# A nanobody against UPF0237 protein PAE3582

The target is UPF0237 protein PAE3582: MELAVVSVLGADRVGIVAGISSVLAKHNVNIVDISQTVVQNIFSMVMIVDISKADVDISQLRRELEEEGKRLGVMVAVYHIDVFKYMQRI

The starting nanobody, numbered sequentially along its chain, is: EVQLVESGGGLVQPGRSLTLSCAASGFTSISNAMGWYRQAPGKQRELVAAIIGSFTKYADSVKGRFTISRDNAKNSIYLQMNSLRPEDTALYYCAARDLFLNKTYWGQGTQVTVSS

Predicted starting complex, target first:
């Protein structure tokens, strides 16, 4: 299992989860876990996804998820799950 | 202003337990990765445990003994340290990474000393 983090932040609106999930499904990326909240109309979500069977690499997946985020009016960040491994660098 | 404040460190005997706490302020979302790192004198800082969403990861040396948890309502994380060993002695740091700003914030550290 190879995992990635998909993080979403922006104004709450209908269709955010559906739009992001559709891109994941298109590329055979399974959602392992979702955490989300809405505070004062700000939507925030973290997905843990399994990219082990994805038909694109993480760089291409990130580009497509970022583009879908633009369409939905939200920011999207995508990192390999080892993000904690590199926290010290900055 | 983002701030991380650790607490709960102290001097304990081998085999005992401690709970570390880290209160975070200045964040506006759950999009942060958070974790605990430790640094013993003369050694490099190493990851102990990390949490993002409901996903957790542990260093091999602490698996089965330490548990990380997160309380989103209090914007806090915790480290339950059981079966403590002298080699767990270190300065323990809370860290948070804002994935959108690509910036890592560190606390001041809390000392854990395990000694007979």
């Amino acid at each position: 299992m190879e995992l990635a983090v998909v993080s979403v932040l922006g104004a709450d609106r209908v269709g955010i989860v559906a739009g992001i999930s559709s891109v994941l499904a298109k590329h055979n990326v399974n959602i392992v876990d979702i955490s989300q909240t809405v505070v004062q109309n700000i939507f925030s979500m973290v997905m843990i996804v399994d990219i082990s069977k994805a038909d694109v690499d993480i760089s291409q997946l990130r580009r497509e998820l970022e583009e879908e985020g633009k369409r939905l009016g939200v920011m999207v960040a995508v990192y390999h799950i080892d993000v904690f491994k590199y926290m010290q660098r900055i | 202003e983002v701030q991380l404040v650790e607490s709960g460190g102290g001097l304990v005997q081998p085999g005992r337990s401690l709970t570390l706490s880290c209160a975070a302020s200045g964040f506006t979302s759950i999009s942060n990765a958070m974790g605990w790192y430790r640094q013993a004198p003369g050694k490099q800082r190493e990851l102990v445990a990390a949490i993002i969403g409901s996903f957790t990861k542990y260093a091999d040396s602490v698996k089965g003994r330490f548990t990380i948890s997160r309380d989103n309502a209090k914007n806090s994380i915790y480290l339950q340290m059981n079966s403590l060993r002298p080699e767990d002695t270190a300065l323990y740091y809370c860290a948070a990474r804002d994935l959108f700003l690509n910036k890592t914030y560190w606390g001041q550290g809390t000392q854990v000393t395990v000694s007979s």

All structures and effects described here come from computational prediction, and none has been measured.

## The CDR loops and the target's strands

The first variant, Ser31His/Arg97Lys, is predicted to be harmless but brings no gain. In the binder's CDR1, His31 keeps the serine's hydrogen bond to target Ser44 and also reaches target Leu9 and Val46. In CDR3, Lys97 lies against target Val83 and Met87 as the arginine does, one long cationic side chain standing in for another. The starting design is kept.

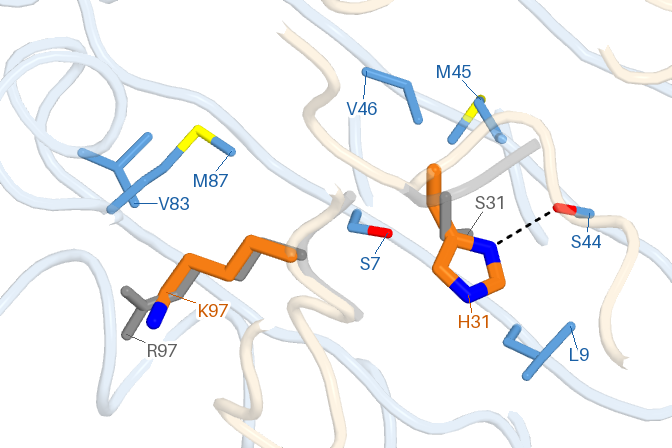
Ser31His/Arg97Lys, with old side chains in gray, new ones in orange and target residues, including Leu9, Ser44, Val46, Val83 and Met87, in blue. Throughout, dashed lines are the polar contacts of just the one model drawn; a bond that most other predictions lack is treated as absent in the text.

Ser54Gly, in CDR2, makes no predicted difference and is set aside. The serine forms a hydrogen bond with target Asp33, whereas the glycine uses its backbone to bond with target Asp33 and Ser35, and binder Ser29 settles against target Leu9. The main chain appears able to satisfy this polar stretch of strand without a hydroxyl group.

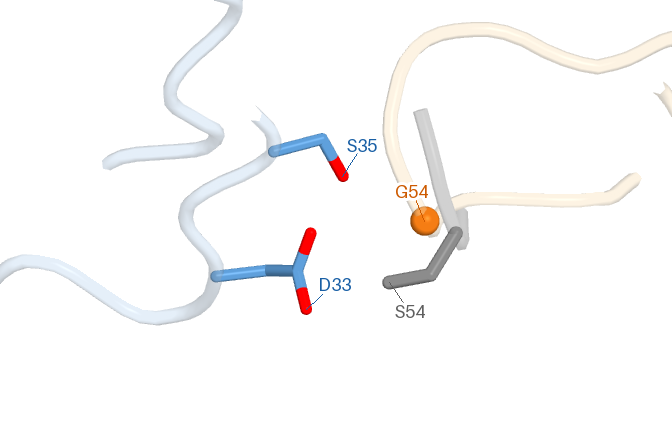
Ser54Gly beside target Asp33 and Ser35.

The pair Ser29Asn/Thr104Phe is predicted to be neutral and is not adopted. Asn29 in CDR1 rests on target Leu9, which the serine only grazes, and Phe104 in CDR3 adds target Gln88 to the threonine's contact with target Met87. Binder Ser54 fits more closely against target Asp33, but framework Tyr37 loses its hydrogen bond to the backbone of target Phe84. These changes may offset one another.

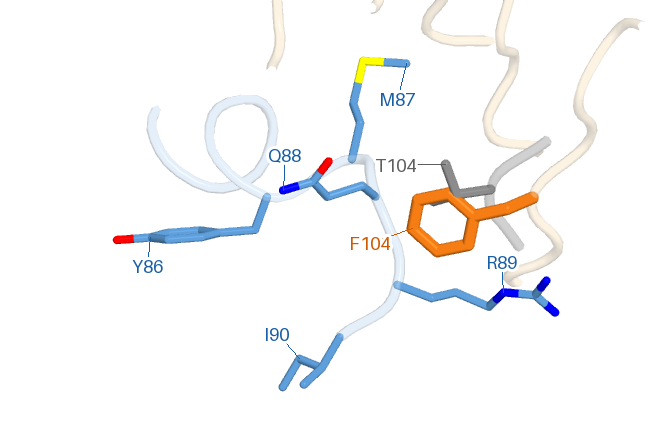
Thr104Phe with the target segment from Tyr86 to Ile90.

Ser31Thr/Leu99Phe gives a predicted gain and becomes the best design so far. Thr31 trades the hydrogen bond to target Ser44 for packing against target Ser7 and Ser44. In CDR3, Phe99 keeps the leucine's backbone hydrogen bond and packing with target Tyr79, and touches target Val83 in place of Ser7. Binder Arg45 and Lys57 also meet target Ile90 and Phe84, respectively. An aromatic ring plausibly suits the surface around the target tyrosine, although neither substitution can be credited separately.

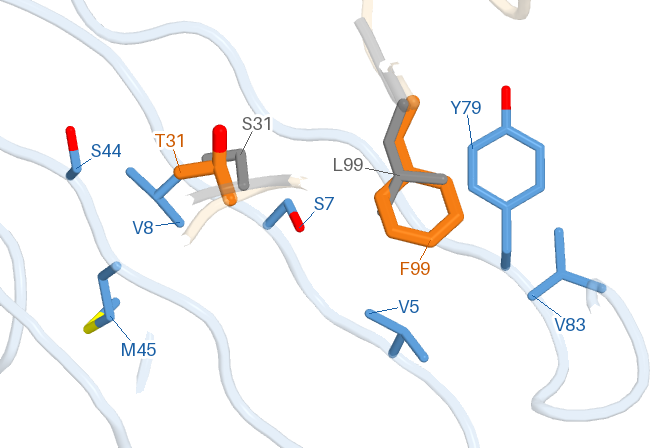
Ser31Thr/Leu99Phe among target residues including Ser7, Ser44, Tyr79 and Val83.

## CDR1 near target Ser44 and Phe84

Ile30Ala/Thr31Asp is predicted to be harmful and is dropped. Before the change, binder Ile30 covers target Ser35, Gln36, Thr37 and Ser44, while Thr31 touches target Ser7 and Ser44. Neither replacement holds a stable contact. Binder Lys57 also leaves target Phe84, and new contacts from binder Phe55 and Phe99 do not compensate. The cost could come from lost nonpolar surface, from a carboxylate that prefers water, or from both.

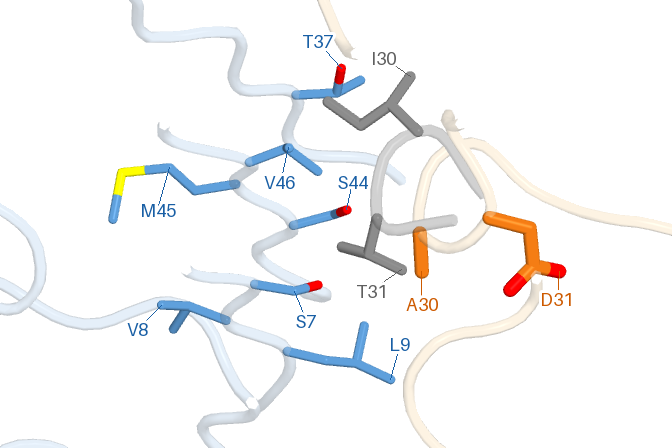
Ile30Ala/Thr31Asp near target residues including Ser7, Thr37 and Ser44.

Ala33Tyr brings a predicted loss, so the alanine stays. Its methyl group rests on target Phe84, and the tyrosine keeps that contact while extending to target Met87. The surroundings shift, however: binder Asn32, Arg97 and Phe99 gain contacts, while binder Ile30, Thr31 and Arg45 part from target Ser35, Ser44 and Ile90, respectively. The ring may be too bulky to fit without disturbing the rest of the interface.

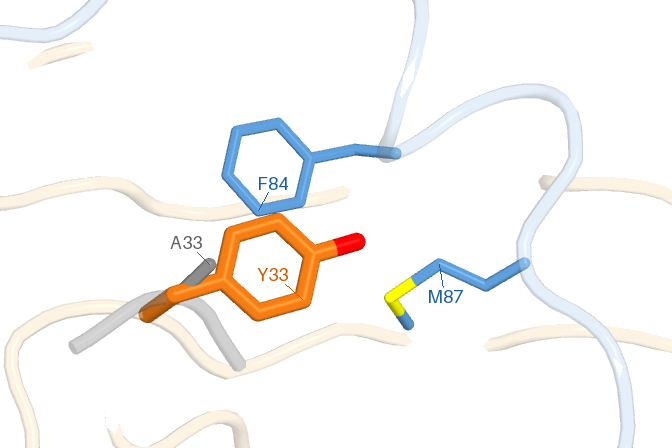
Ala33Tyr with target Phe84 and Met87.

## CDR3 and CDR2 around the target helix

Arg97Phe is predicted to be helpful and is carried forward. At this stage the CDR3 arginine touches only target Met87, whereas the phenylalanine lies against both target Tyr79 and Met87. Binder Phe99 also picks up target Ser7. Aromatic rings and methionine side chains make good partners for a phenyl group, which probably suits this patch better than a charge does. The gain comes even though binder Ile30 withdraws from target Ser35, Gln36 and Ser44.

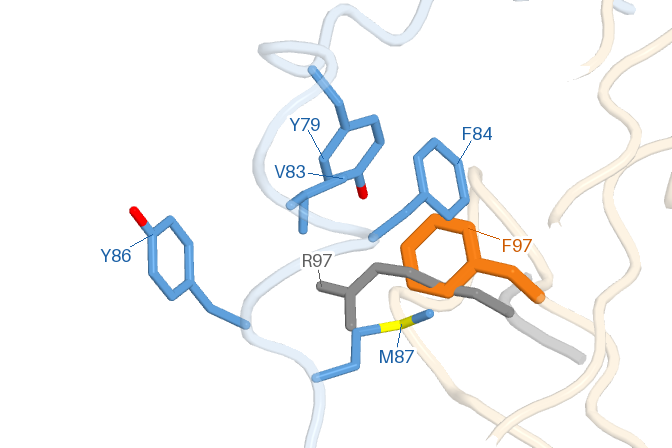
Arg97Phe among target Tyr79, Val83, Phe84, Tyr86 and Met87.

With Lys57Ile comes a predicted gain, and the substitution joins the best design so far. The CDR2 lysine has no lasting partner by this point, but the isoleucine sits against Ile81 in the target helix. Nearby, binder Phe55 gains contact with target Asp33, while framework Trp106 loses target Gln88. The likely benefit is that a branched hydrocarbon now covers a nonpolar spot that the lysine leaves unused.

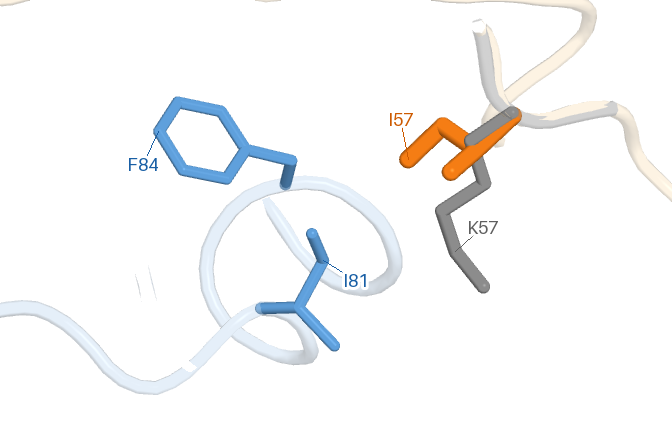
Lys57Ile beside target Ile81 and Phe84.

## CDR2 and the strand carrying target Asp33

Ser54Thr is predicted to be harmless, with no advantage that would carry it forward. Serine makes hydrogen bonds to target Asp33 and Ser35, and threonine retains only the link to Asp33. Together with the glycine variant, this suggests that several small residues will serve here and that bonding to target Ser35 is optional.

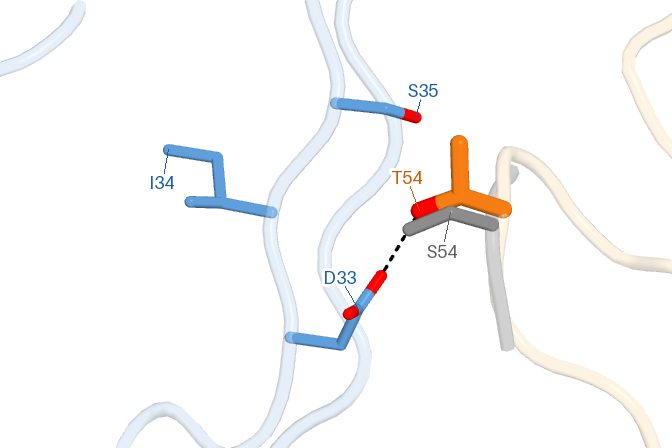
Ser54Thr with target Asp33, Ile34 and Ser35.

For Ile30Ala/Phe55Arg the result is a predicted loss, and both original residues stay. Binder position 30 only brushes the target before and after the change. Phe55 lies across target Leu3, Asp33 and Ile48; the arginine keeps the leucine and isoleucine contacts but loses the aspartate, despite their opposite charges. Binder Asn32 also leaves target Ser44 and Val46, and binder Ser54 loses a hydrogen bond to target Ser35. A charge on a largely nonpolar patch is a reasonable suspect, but Ile30Ala occurs in both this and an earlier harmful pair and cannot be cleared.

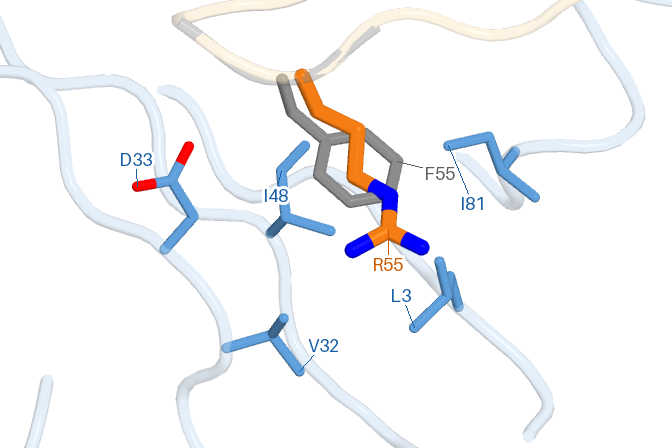
Phe55Arg among target Leu3, Val32, Asp33, Ile48 and Ile81.

## CDR3 and CDR1 across the strands and helix

The reversal Phe97Arg is predicted to be harmful, so Phe97 remains. The ring now touches target Tyr79, Phe84 and Met87, of which the arginine retains only Phe84. Binder Asn32 loses its contacts as well, while binder Thr31 regains target Ser44. The exchange favors phenylalanine in both directions, strengthening the inference that this site prefers a nonpolar ring to a cation.

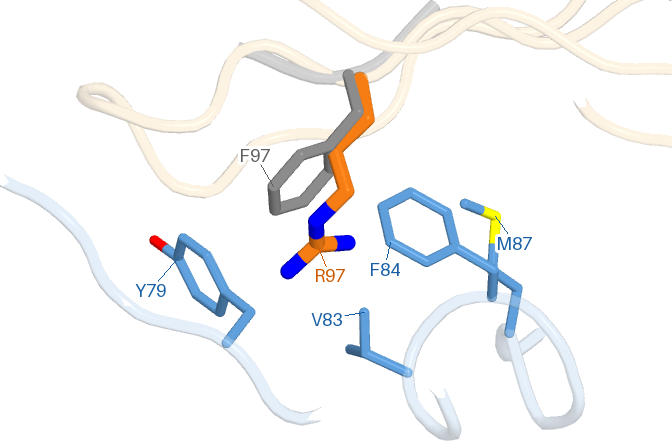
Phe97Arg with target Tyr79, Val83, Phe84 and Met87.

Asn32Pro leaves the prediction essentially unchanged and is not kept. The CDR1 asparagine forms a hydrogen bond with target Ser44 and leans on target Val46, while the proline has no persistent contact. Those interactions seem to contribute little, so their loss is unlikely to explain the preceding two outcomes.

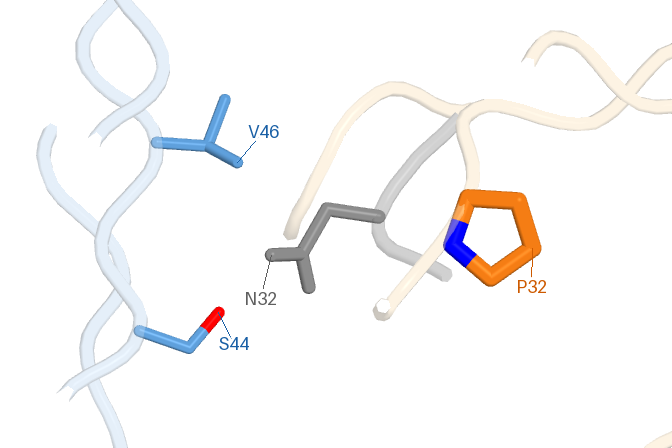
Asn32Pro near target Ser44 and Val46.

Thr104Ile yields neither a predicted gain nor a loss, and the threonine stays. Both side chains rest on target Met87. Since threonine, isoleucine and the earlier phenylalanine all make this contact with similar results, this CDR3 position appears undemanding about size and polarity.

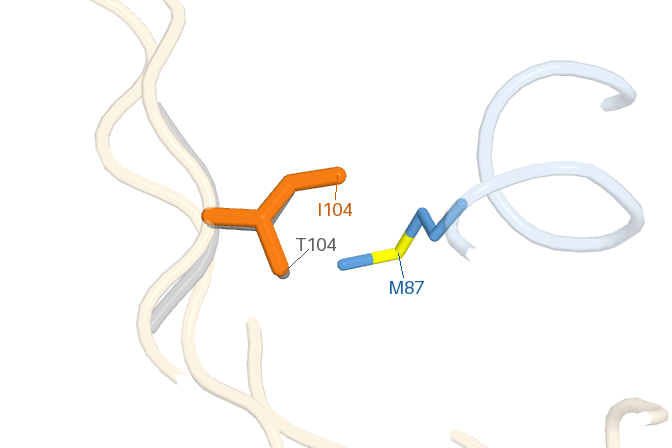
Thr104Ile beside target Met87.

Asn32Val is predicted to be harmless and does not displace the best design so far. Like proline, valine gives up the contacts with target Ser44 and Val46. Here binder Ile30 also returns to target Ser35, Gln36 and Thr37, suggesting that CDR1 can sit in several ways of about equal merit.

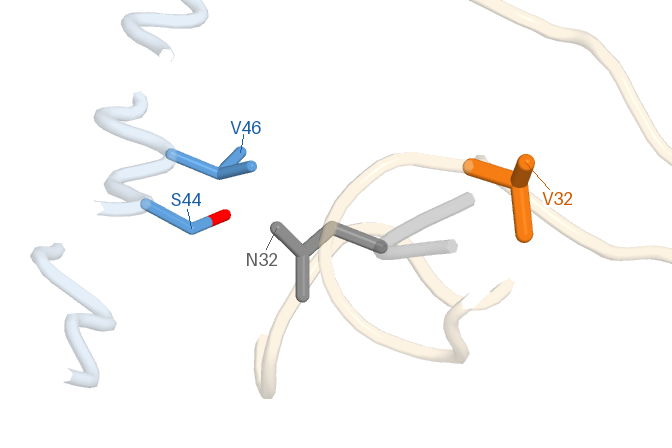
Asn32Val near target Ser44 and Val46.

The predicted effect of Phe99Tyr is neutral, and Phe99 is retained. Both rings lie against target Ser7 and Tyr79, and the backbone hydrogen bond to the latter persists. The tyrosine exchanges target Val5 and Phe84 for target Val46. In CDR1, Asn32 disengages as the Ile30 backbone bonds to target Ser44 and Thr31 meets target Leu9. The added hydroxyl seems to be accommodated without net benefit.

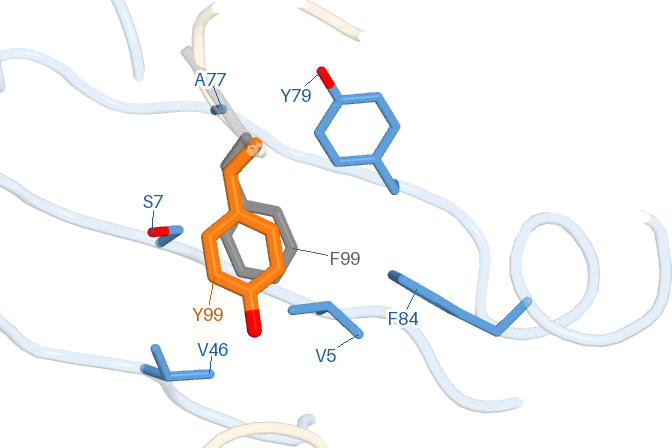
Phe99Tyr among target Val5, Ser7, Val46, Ala77, Tyr79 and Phe84.

Ala33Ile produces a predicted loss and is discarded. Isoleucine touches target Phe84 just as alanine does, and binder Ile52 gains target Ile81, so the contacts alone do not explain the result. With both an aromatic and a branched replacement faring worse, limited room is the simplest inference.

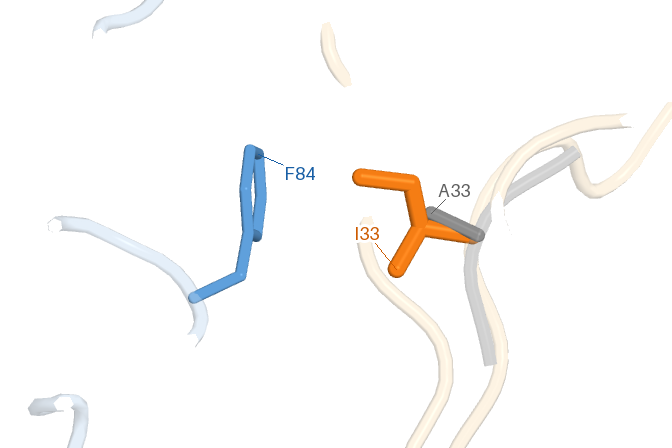
Ala33Ile beside target Phe84.

Phe97Ile/Phe100Asp is predicted to be severely harmful and is rejected. In CDR3, Phe100 spans two target strands, touching Ser7, Val8 and Leu9 on one and Met75, Val76 and Ala77 on the other. The aspartate keeps only target Leu9. Ile97 holds target Phe84 and Met87 but loses Tyr79, and a new hydrogen bond from binder Asn102 to that tyrosine does not rescue the variant. Replacing a broad ring with a carboxylate on a mostly nonpolar surface probably does much of the damage, though the two substitutions are not tested apart.

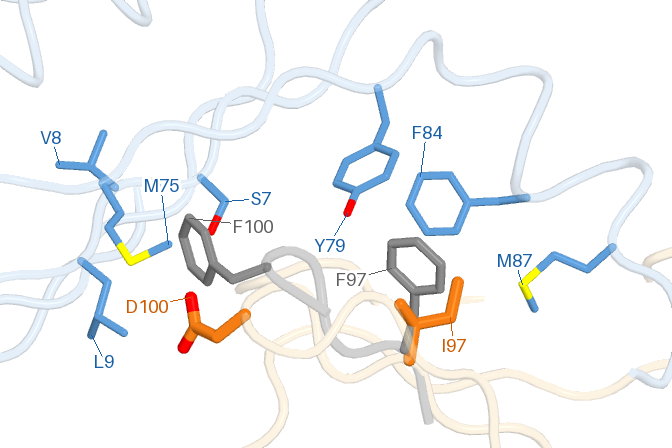
Phe97Ile/Phe100Asp with target residues including Ser7, Leu9, Met75, Tyr79, Phe84 and Met87.

## The whole interface

The best design overall carries Ser31Thr/Lys57Ile/Arg97Phe/Leu99Phe. It shows a large predicted gain over the start, and its interface is modelled with confidence.

Its sequence is: EVQLVESGGGLVQPGRSLTLSCAASGFTSITNAMGWYRQAPGKQRELVAAIIGSFTIYADSVKGRFTISRDNAKNSIYLQMNSLRPEDTALYYCAAFDFFLNKTYWGQGTQVTVSS

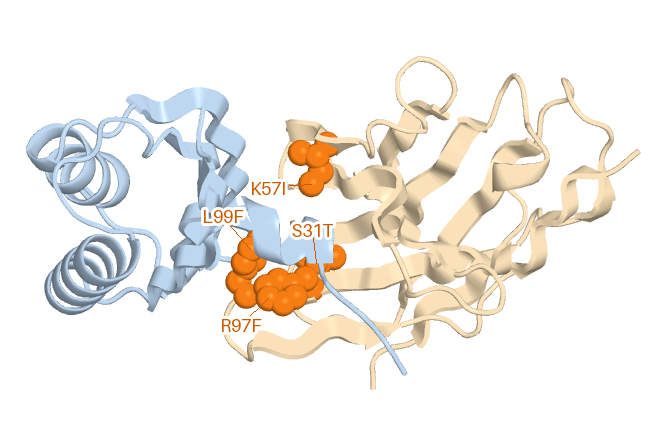
The final complex, with the target in pale blue, the binder in pale orange and the side chains that differ from the start as orange spheres.

The predictions favor a binder that covers the target's strands and adjoining helix with nonpolar side chains. CDR3 supplies a cluster of rings: Phe97 against target Tyr79, Phe84 and Met87; phenylalanine or tyrosine at position 99, with its backbone bonded to target Tyr79; and Phe100 across the strands bearing target Leu9 and Met75. In CDR2, Ile57 meets target Ile81, while Phe55 and the unvaried Ile52 cover the area around target Ile48. Framework Tyr37 and Trp106 add packing on target Met87. The evidence is firmest for Phe97 and Ile57, each helpful as a single substitution.

Binder position 33 is best left as alanine, and position 54 accepts small residues that can hydrogen-bond to target Asp33. Positions 32 and 104 tolerate varied side chains without improving. The predictions disfavor bulk at position 33, arginine at 97 and lysine at 57. On the weaker evidence of paired substitutions, they also argue against aspartate at 31 or 100, arginine at 55, and smaller side chains in place of Ile30 or Phe97.